The target is a Mut7-C RNAse domain-containing protein from an unclassified Cenarchaeum.

Target sequence: MIMFAYYLQGVAAYCMYMTHKFLADSMVGDVARNMRMLGHDTEYYPHMTQYDTLQYATTTGRIILTKNQRLLKKGVCTIYATTTHGIMKKIVDTFGIATDIVVSKSRCSICNGEQRDMDGTRRQCILCGKIYWDGTHIEHMRQIAKTWWQSSRV

Starting minibinder sequence: MSKEELEKMIKTLMDILFSLMRILEALQAQLRENFKQKTAAAEANTGAGKEIEKALSKVNKALFKAGKAVQKAIDKTFKKIEKLFKKLLQ

The predicted pose of the binder on its target:
């Protein structure tokens, strides 16, 4: 009886360990910002070498997002396209992720940090202090995000 | 093997699984800090910054190796737990 509950905790922990997380290639910081705004844990380090990107991705279990075809290697999960829009479409198609931007669920676009409620309408990154709210900037980003999904008929 | 022996073995392997996951999380946290520091060193664009990058690259290679070994141990441990739990339910 008690063993079954403990086993289910282990299964849940293992499933969380297998949850998709991302690593944006050094040349696609804009992809990282988009993914974070959608609420996805996406790391980005400018100046990462190709070697570092491959090793970090495999060691952390992260999916590489890139415009660099050389990062398509056996044993590594990589989403490649020549444009930012193309990468975003492939991510949406491949993983079926939601393209709705919900500020309460977003991550900090600058540092990947989680956000806390300030006053019911604004959110603040707990790491860098940047403030986000649902205004004209976010609505503009929502219109762009719609284009990532609209190709489902193709 | 008795039901009690299977349950004890599963519990031990579960404890090991959680410990391995904590170790992996710590390794990944250190890698994140190292790459933050490496980015800062590169942006400083100094001779001291280049020496810091070089040192961090050596440490990161060791952390990559350790992390991959821990990942393999996690996967192997979980698979064994699954097999034993199926036996328990027979």
């Amino acid at each position: 009886m008690i063993m079954f509950a403990y086993y289910l905790q282990g299964v849940a922990a293992y499933c969380m360990y297998m949850t998709h997380k991302f690593l944006a290639d050094s040349m696609v910081g804009d992809v990282a910002r988009n993914m974070r705004m959608l609420g996805h844990d996406t790391e980005y380090y400018p100046h990462m070498t190709q070697y570092d990107t491959l090793q970090y991705a495999t060691t952390t279990g992260r999916i590489i997002l890139t415009k660099n075809q050389r990062l398509l290697k056996k044993g590594v999960c990589t989403i490649y396209a020549t444009t930012t829009h193309g990468i975003m479409k492939k991510i949406v198609d491949t993983f079926g992720i939601a393209t709705d931007i919900v500020v309460s669920k977003s991550r900090c676009s600058i540092c990947n940090g989680e956000q806390r409620d300030m006053d019911g309408t604004r959110r603040q990154c707990i790491l860098c202090g940047k403030i986000y709210w649902d205004g004209t900037h976010i609505e503009h980003m929502r219109q762009i995000a719609k284009t990532w999904w609209q190709s489902s008929r193709v | 093997m008795s039901k009690e022996e299977l349950e004890k073995m599963i519990k031990t392997l579960m404890d090991i699984l959680f410990s391995l996951m904590r170790i992996l999380e710590a390794l990944q946290a250190q890698l994140r800090e190292n790459f933050k520091q490496k980015t800062a060193a590169a942006e400083a664009n100094t001779g001291a910054g280049k020496e810091i990058e070089k040192a961090l690259s050596k440490v990161n290679k060791a952390l990559f190796k350790a992390g991959k070994a821990v990942q393999k141990a996690i996967d192997k441990t979980f698979k064994k737990i699954e097999k034993l739990f199926k036996k328990l339910l027979q």

All structures and outcomes here are computed predictions, and none has been tested by experiment.

The first trial is G67K, in the binder's second helix. Once this swap is in place, the binder is predicted to bind the target far more loosely. G67 only grazes target T59, and the lysine variant cannot be placed on the target with confidence, so its contacts are unknown. Glycine has no side chain, and a likely reading is that the two helices lie too close here to fit a lysine. The starting design remains the parent sequence, the best so far and the basis for the next swap.

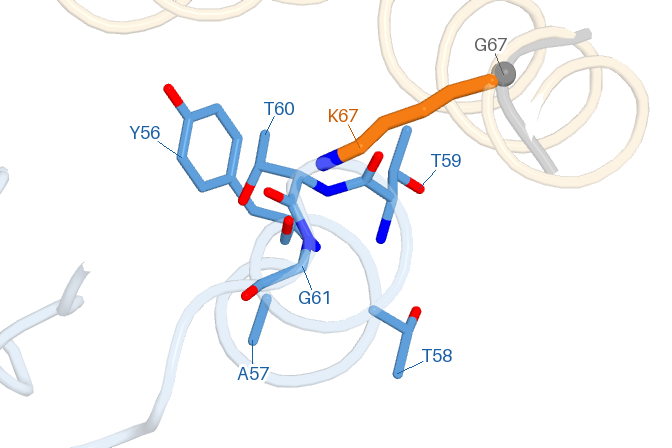
G67K laid onto the parent's pose, with the old residue in gray, the new side chain in orange and target residues Y56 to G61 in blue. These views use one predicted model apiece and draw its polar contacts as dashes; the description keeps to bonds found in a majority of the models.

L24D, in the first helix, yields a binder that is expected to grip the target more firmly than the parent sequence does. L24 rests against target Y17, whereas the shorter, charged aspartate hardly reaches it. Elsewhere, binder M21 gains contact with Y17, the backbone of binder F64 hydrogen bonds to target T59, and binder K68 settles against T59. Binder Q71 loses its packing on T59 and its hydrogen bond to the backbone of target T58. The benefit may therefore come from a shift in how the helices sit more than from the aspartate's own contacts. L24D is carried forward.

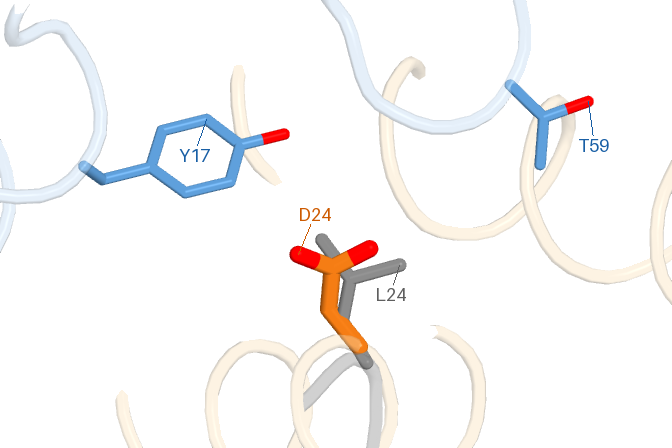
L24D, shown with target Y17 and T59.

Judged against the parent sequence, E43V in the binder's first helix confers diminished predicted binding. The glutamate lies against target H47 and hydrogen bonds to it, while valine, short and without a polar group, only brushes the ring. Binder K61 also loses contact with target Y51. Giving up a polar partner for this loop histidine plausibly accounts for the decline, and the binder keeps E43.

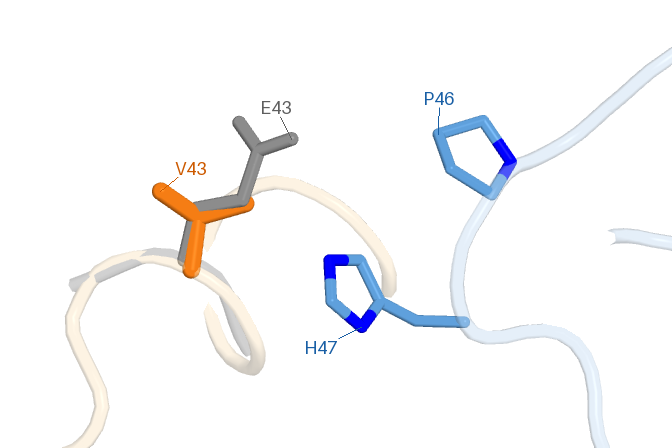
E43V on the binder, beside target P46 and H47.

E82D, in the second helix, leaves modelled binding to the target about unchanged. E82 makes only glancing contact with target Y7, and the aspartate, one carbon shorter, forms a hydrogen bond to it. The bond brings no clear benefit, perhaps because water can satisfy the same groups about as well. The swap is not kept.

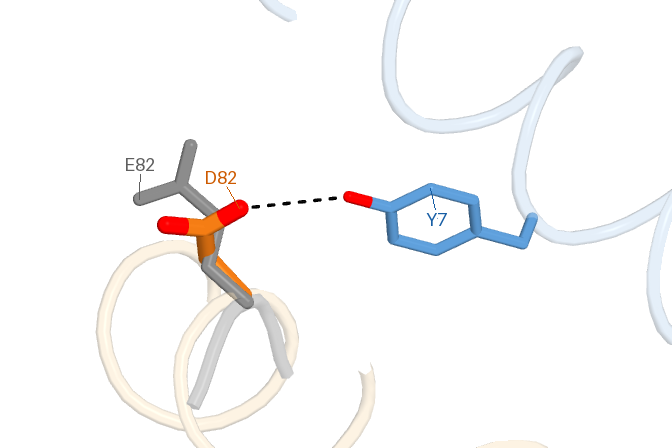
E82D, shown with target Y7.

Next comes D75H, also in the second helix, and the predicted verdict is a gain. D75 hydrogen bonds to target Y14. Histidine preserves that bond and also lies against target Y14, Y17 and M18. Its ring offers both polar nitrogens and a flat face, which probably suits a patch of tyrosines and methionine better than a small carboxylate does. D75H joins L24D in the parent sequence.

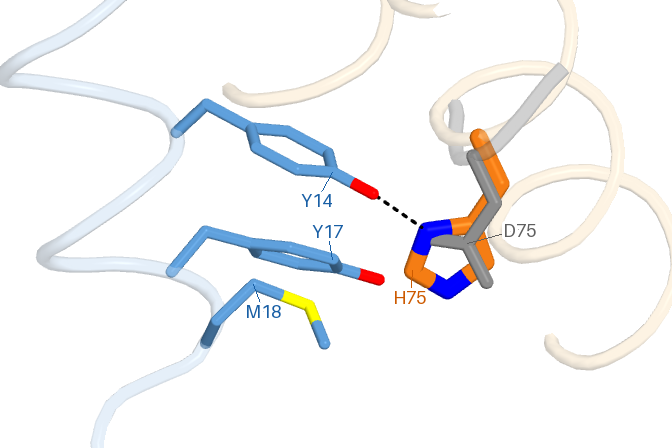
D75H, with target Y14, Y17 and M18.

Binding to the target after K11W, in the first helix, is about the same, as far as the prediction goes. K11 leans on target Y6. Tryptophan keeps that contact and spreads over target I2 and M3, and binder F85 also picks up M3. The contacts do not explain why the added nonpolar packing brings no advantage. The parent sequence retains K11.

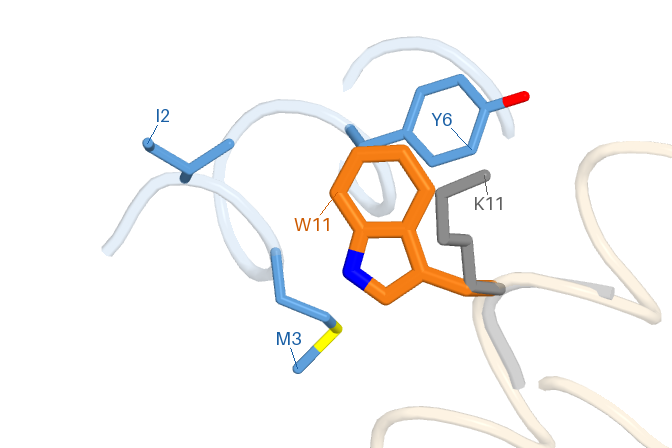
K11W, with target I2, M3 and Y6.

Once Q71R is made in the second helix, the binder is predicted to bind the target more tightly. In the parent, Q71 only skims target Y17 and the stretch from T58 to G61. Arginine hydrogen bonds to Y17 and to the backbone of T60, and fits against Y17, T60 and G61. Its length and its several hydrogen bond donors appear to let it bridge two parts of the target that glutamine scarcely reaches. Binder D24 also closes on Y17 and binder K68 on T58, while binder R32 loses a salt bridge with target E43. Q71R is carried forward with L24D and D75H.

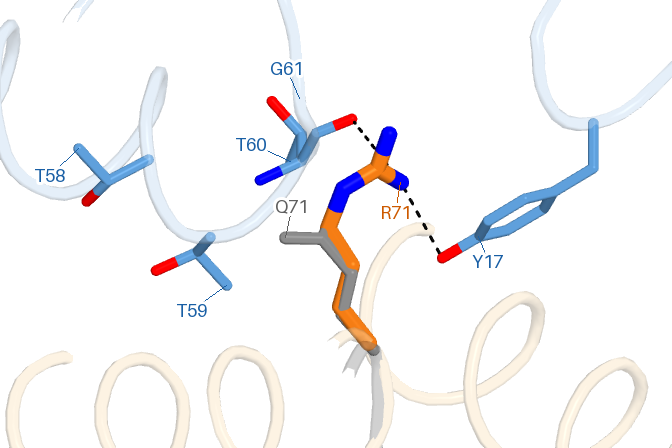
Q71R, with target Y17 and T58 to G61.

Q28Y, in the first helix, yields a binder that, compared with the parent sequence, is expected to grip the target far less firmly. Q28 sits against target T60. Tyrosine keeps that contact, adds packing with target E43 and Y56, and hydrogen bonds to target E43 and R62. Binder R32 also ends up farther from the like charge of R62. On the second helix, however, binder F64 loses its backbone hydrogen bond to target T59 and binder R71 loses contact with target G61. The bulky ring may gain its own contacts by unsettling the neighboring helix, though the contacts alone do not account for so large a drop. Q28 stays.

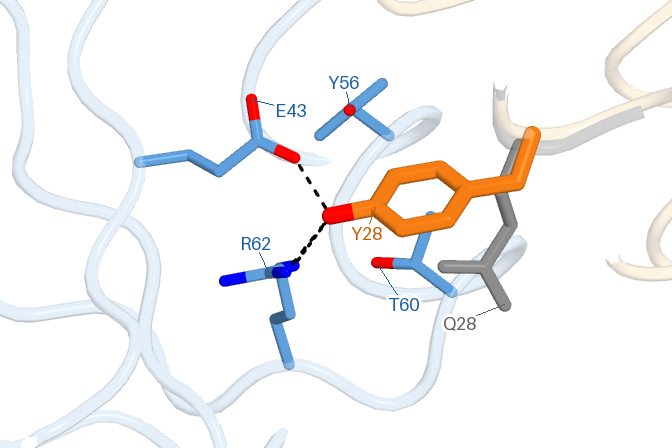
Q28Y, with target E43, Y56, T60 and R62.

Judged against the parent sequence, F64A in the second helix confers greatly diminished binding in the model. The phenylalanine ring lies across target Q55, Y56 and T59. Alanine keeps the backbone hydrogen bond to T59 and touches target T58, but a methyl group cannot cover the same surface. Binder K68 loses its hydrogen bond to Q55, and binder T39 and A42 come away from target P46 and H47. New contacts from binder L31 and R32, including the salt bridge from R32 to target E43, do not compensate. Such widespread changes suggest that the ring helps seat both helices, and F64 is retained.

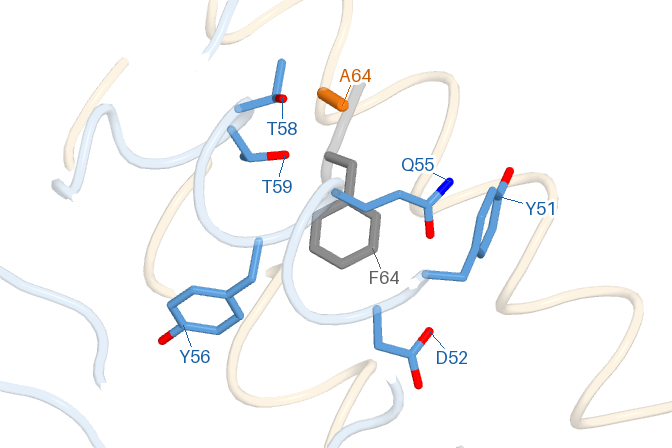
F64A, with target residues including Q55, Y56, T58 and T59.

G67N sharply weakens predicted binding to the target. Glycine grazes target T59, and asparagine makes only faint contact with T59 and T60. Its neighbors on the binder suffer: F64 loses its backbone hydrogen bond to T59, and K68 loses both its hydrogen bond to target Q55 and its contact with target T58. Since a long charged side chain and a shorter neutral one both fare badly here, lack of room is a likelier cause than charge. The parent sequence keeps G67.

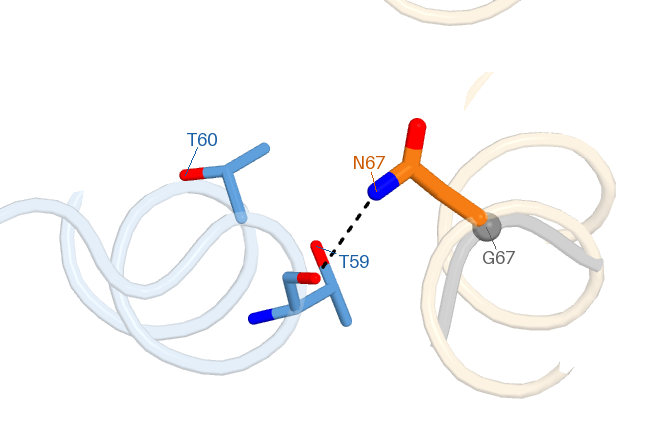
G67N, beside target T59 and T60.

The next trial is R71I, and the computed verdict is a loss. Isoleucine still rests on target Y17, but its side chain cannot hydrogen bond and no longer engages target T60 or G61. Binder K68 loses contact with target T58 and binder H75 with Y17, while binder R32 regains its salt bridge with target E43. Taken with the glutamine result, this suggests that the position needs reach and hydrogen bonding together. R71 stays.

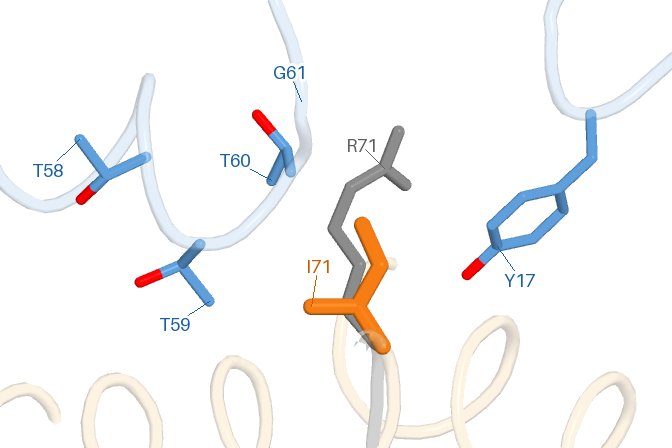
R71I, with target Y17 and T58 to G61.

Binding to the target after T39N, in the first helix, is predicted to be essentially unchanged. T39 touches target P46, while asparagine contacts target Y45, P46 and H47 and hydrogen bonds to the backbone of H47. Meanwhile, the backbone hydrogen bond from binder F64 to target T59 disappears, so the gain and the loss may offset each other. The swap is not carried forward.

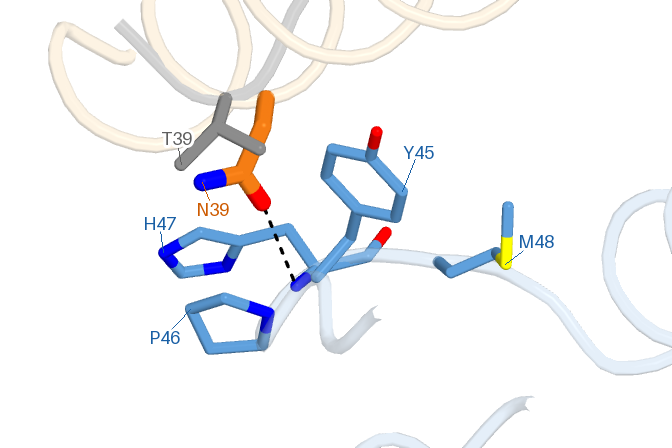
T39N, beside the target loop from Y45 to M48.

Once F35L is made in the first helix, the binder is expected to bind the target more loosely. F35 nestles among target Y45, M48, D52 and Y56. Leucine holds on to the last three but loses Y45, and binder F64 no longer packs against target T59. Binder T39 gains contact with target H47 and binder R32 pairs with target E43, without making up the difference. Leucine is hydrophobic too, so the site seems to prefer the size and flat face of an aromatic ring. F35 is retained.

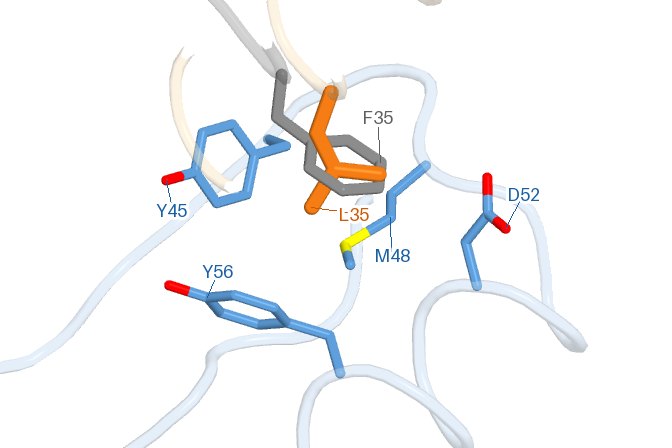
F35L, with target Y45, M48, D52 and Y56.

F85N, near the end of the second helix, yields a binder that is modelled to grip the target about as firmly as the parent sequence. F85 lies against target F4 and Y7, and asparagine keeps only Y7. The contact with F4 apparently contributes little, perhaps because it sits at the edge of the interface. The parent sequence is left as it is.

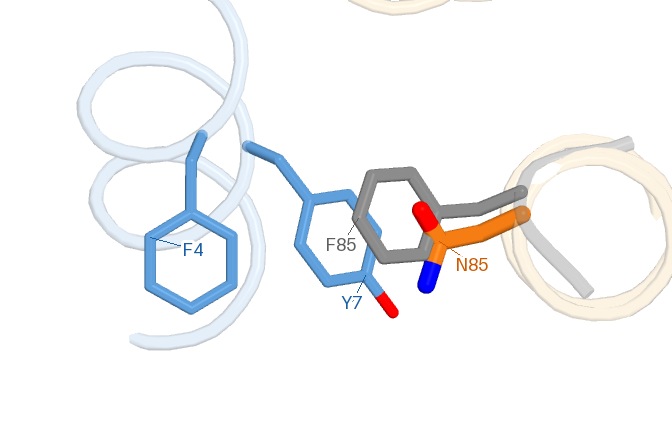
F85N, with target F4 and Y7.

Judged against the parent sequence, which now includes H75 and R71, a repeat of E82D confers no real change in predicted binding. As before, aspartate turns a faint contact with target Y7 into a hydrogen bond. The same result in two backgrounds suggests that this bond is worth little, and E82 stays.

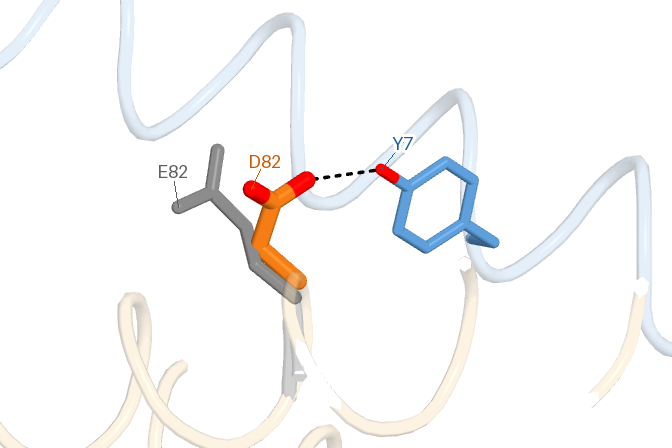
E82D in the later parent sequence, shown with target Y7.

The best design overall carries L24D, Q71R and D75H. It is predicted to bind far better than the starting design, and its interface is modelled with confidence.

Final sequence: MSKEELEKMIKTLMDILFSLMRIDEALQAQLRENFKQKTAAAEANTGAGKEIEKALSKVNKALFKAGKAVRKAIHKTFKKIEKLFKKLLQ

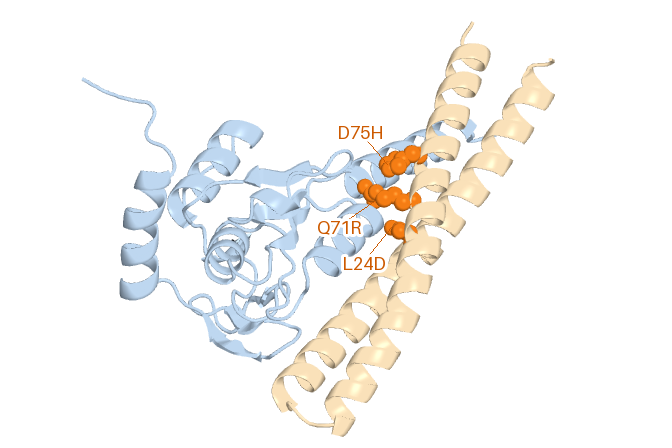
The whole final complex, with the target in pale blue, the binder in pale orange and the side chains that differ from the start as orange spheres.

Against this target, the predictions favor a binder that engages target Y14, Y17 and M18 and the nearby T60 and G61 with side chains able to pack and hydrogen bond at once: arginine at binder position 71 and histidine at 75. Beside them, binder position 24 does better with aspartate than with leucine, possibly through an indirect effect. The predictions also favor aromatic rings at binder positions 35 and 64, both against target Y56, and a polar partner for target H47, such as glutamate at binder position 43.

The changes to avoid are those that appear to disturb the close fit around target T59 and T60: replacing the binder's glycine at 67, putting a bulky ring at 28 or removing the ring at 64. Binder positions 11, 39, 82 and 85 tolerate the swaps tried but gain nothing clear from them. Extra hydrogen bonds or a salt bridge to target E43 do not by themselves signal better predicted binding, so the predictions favor adding contacts only where the central fit is preserved.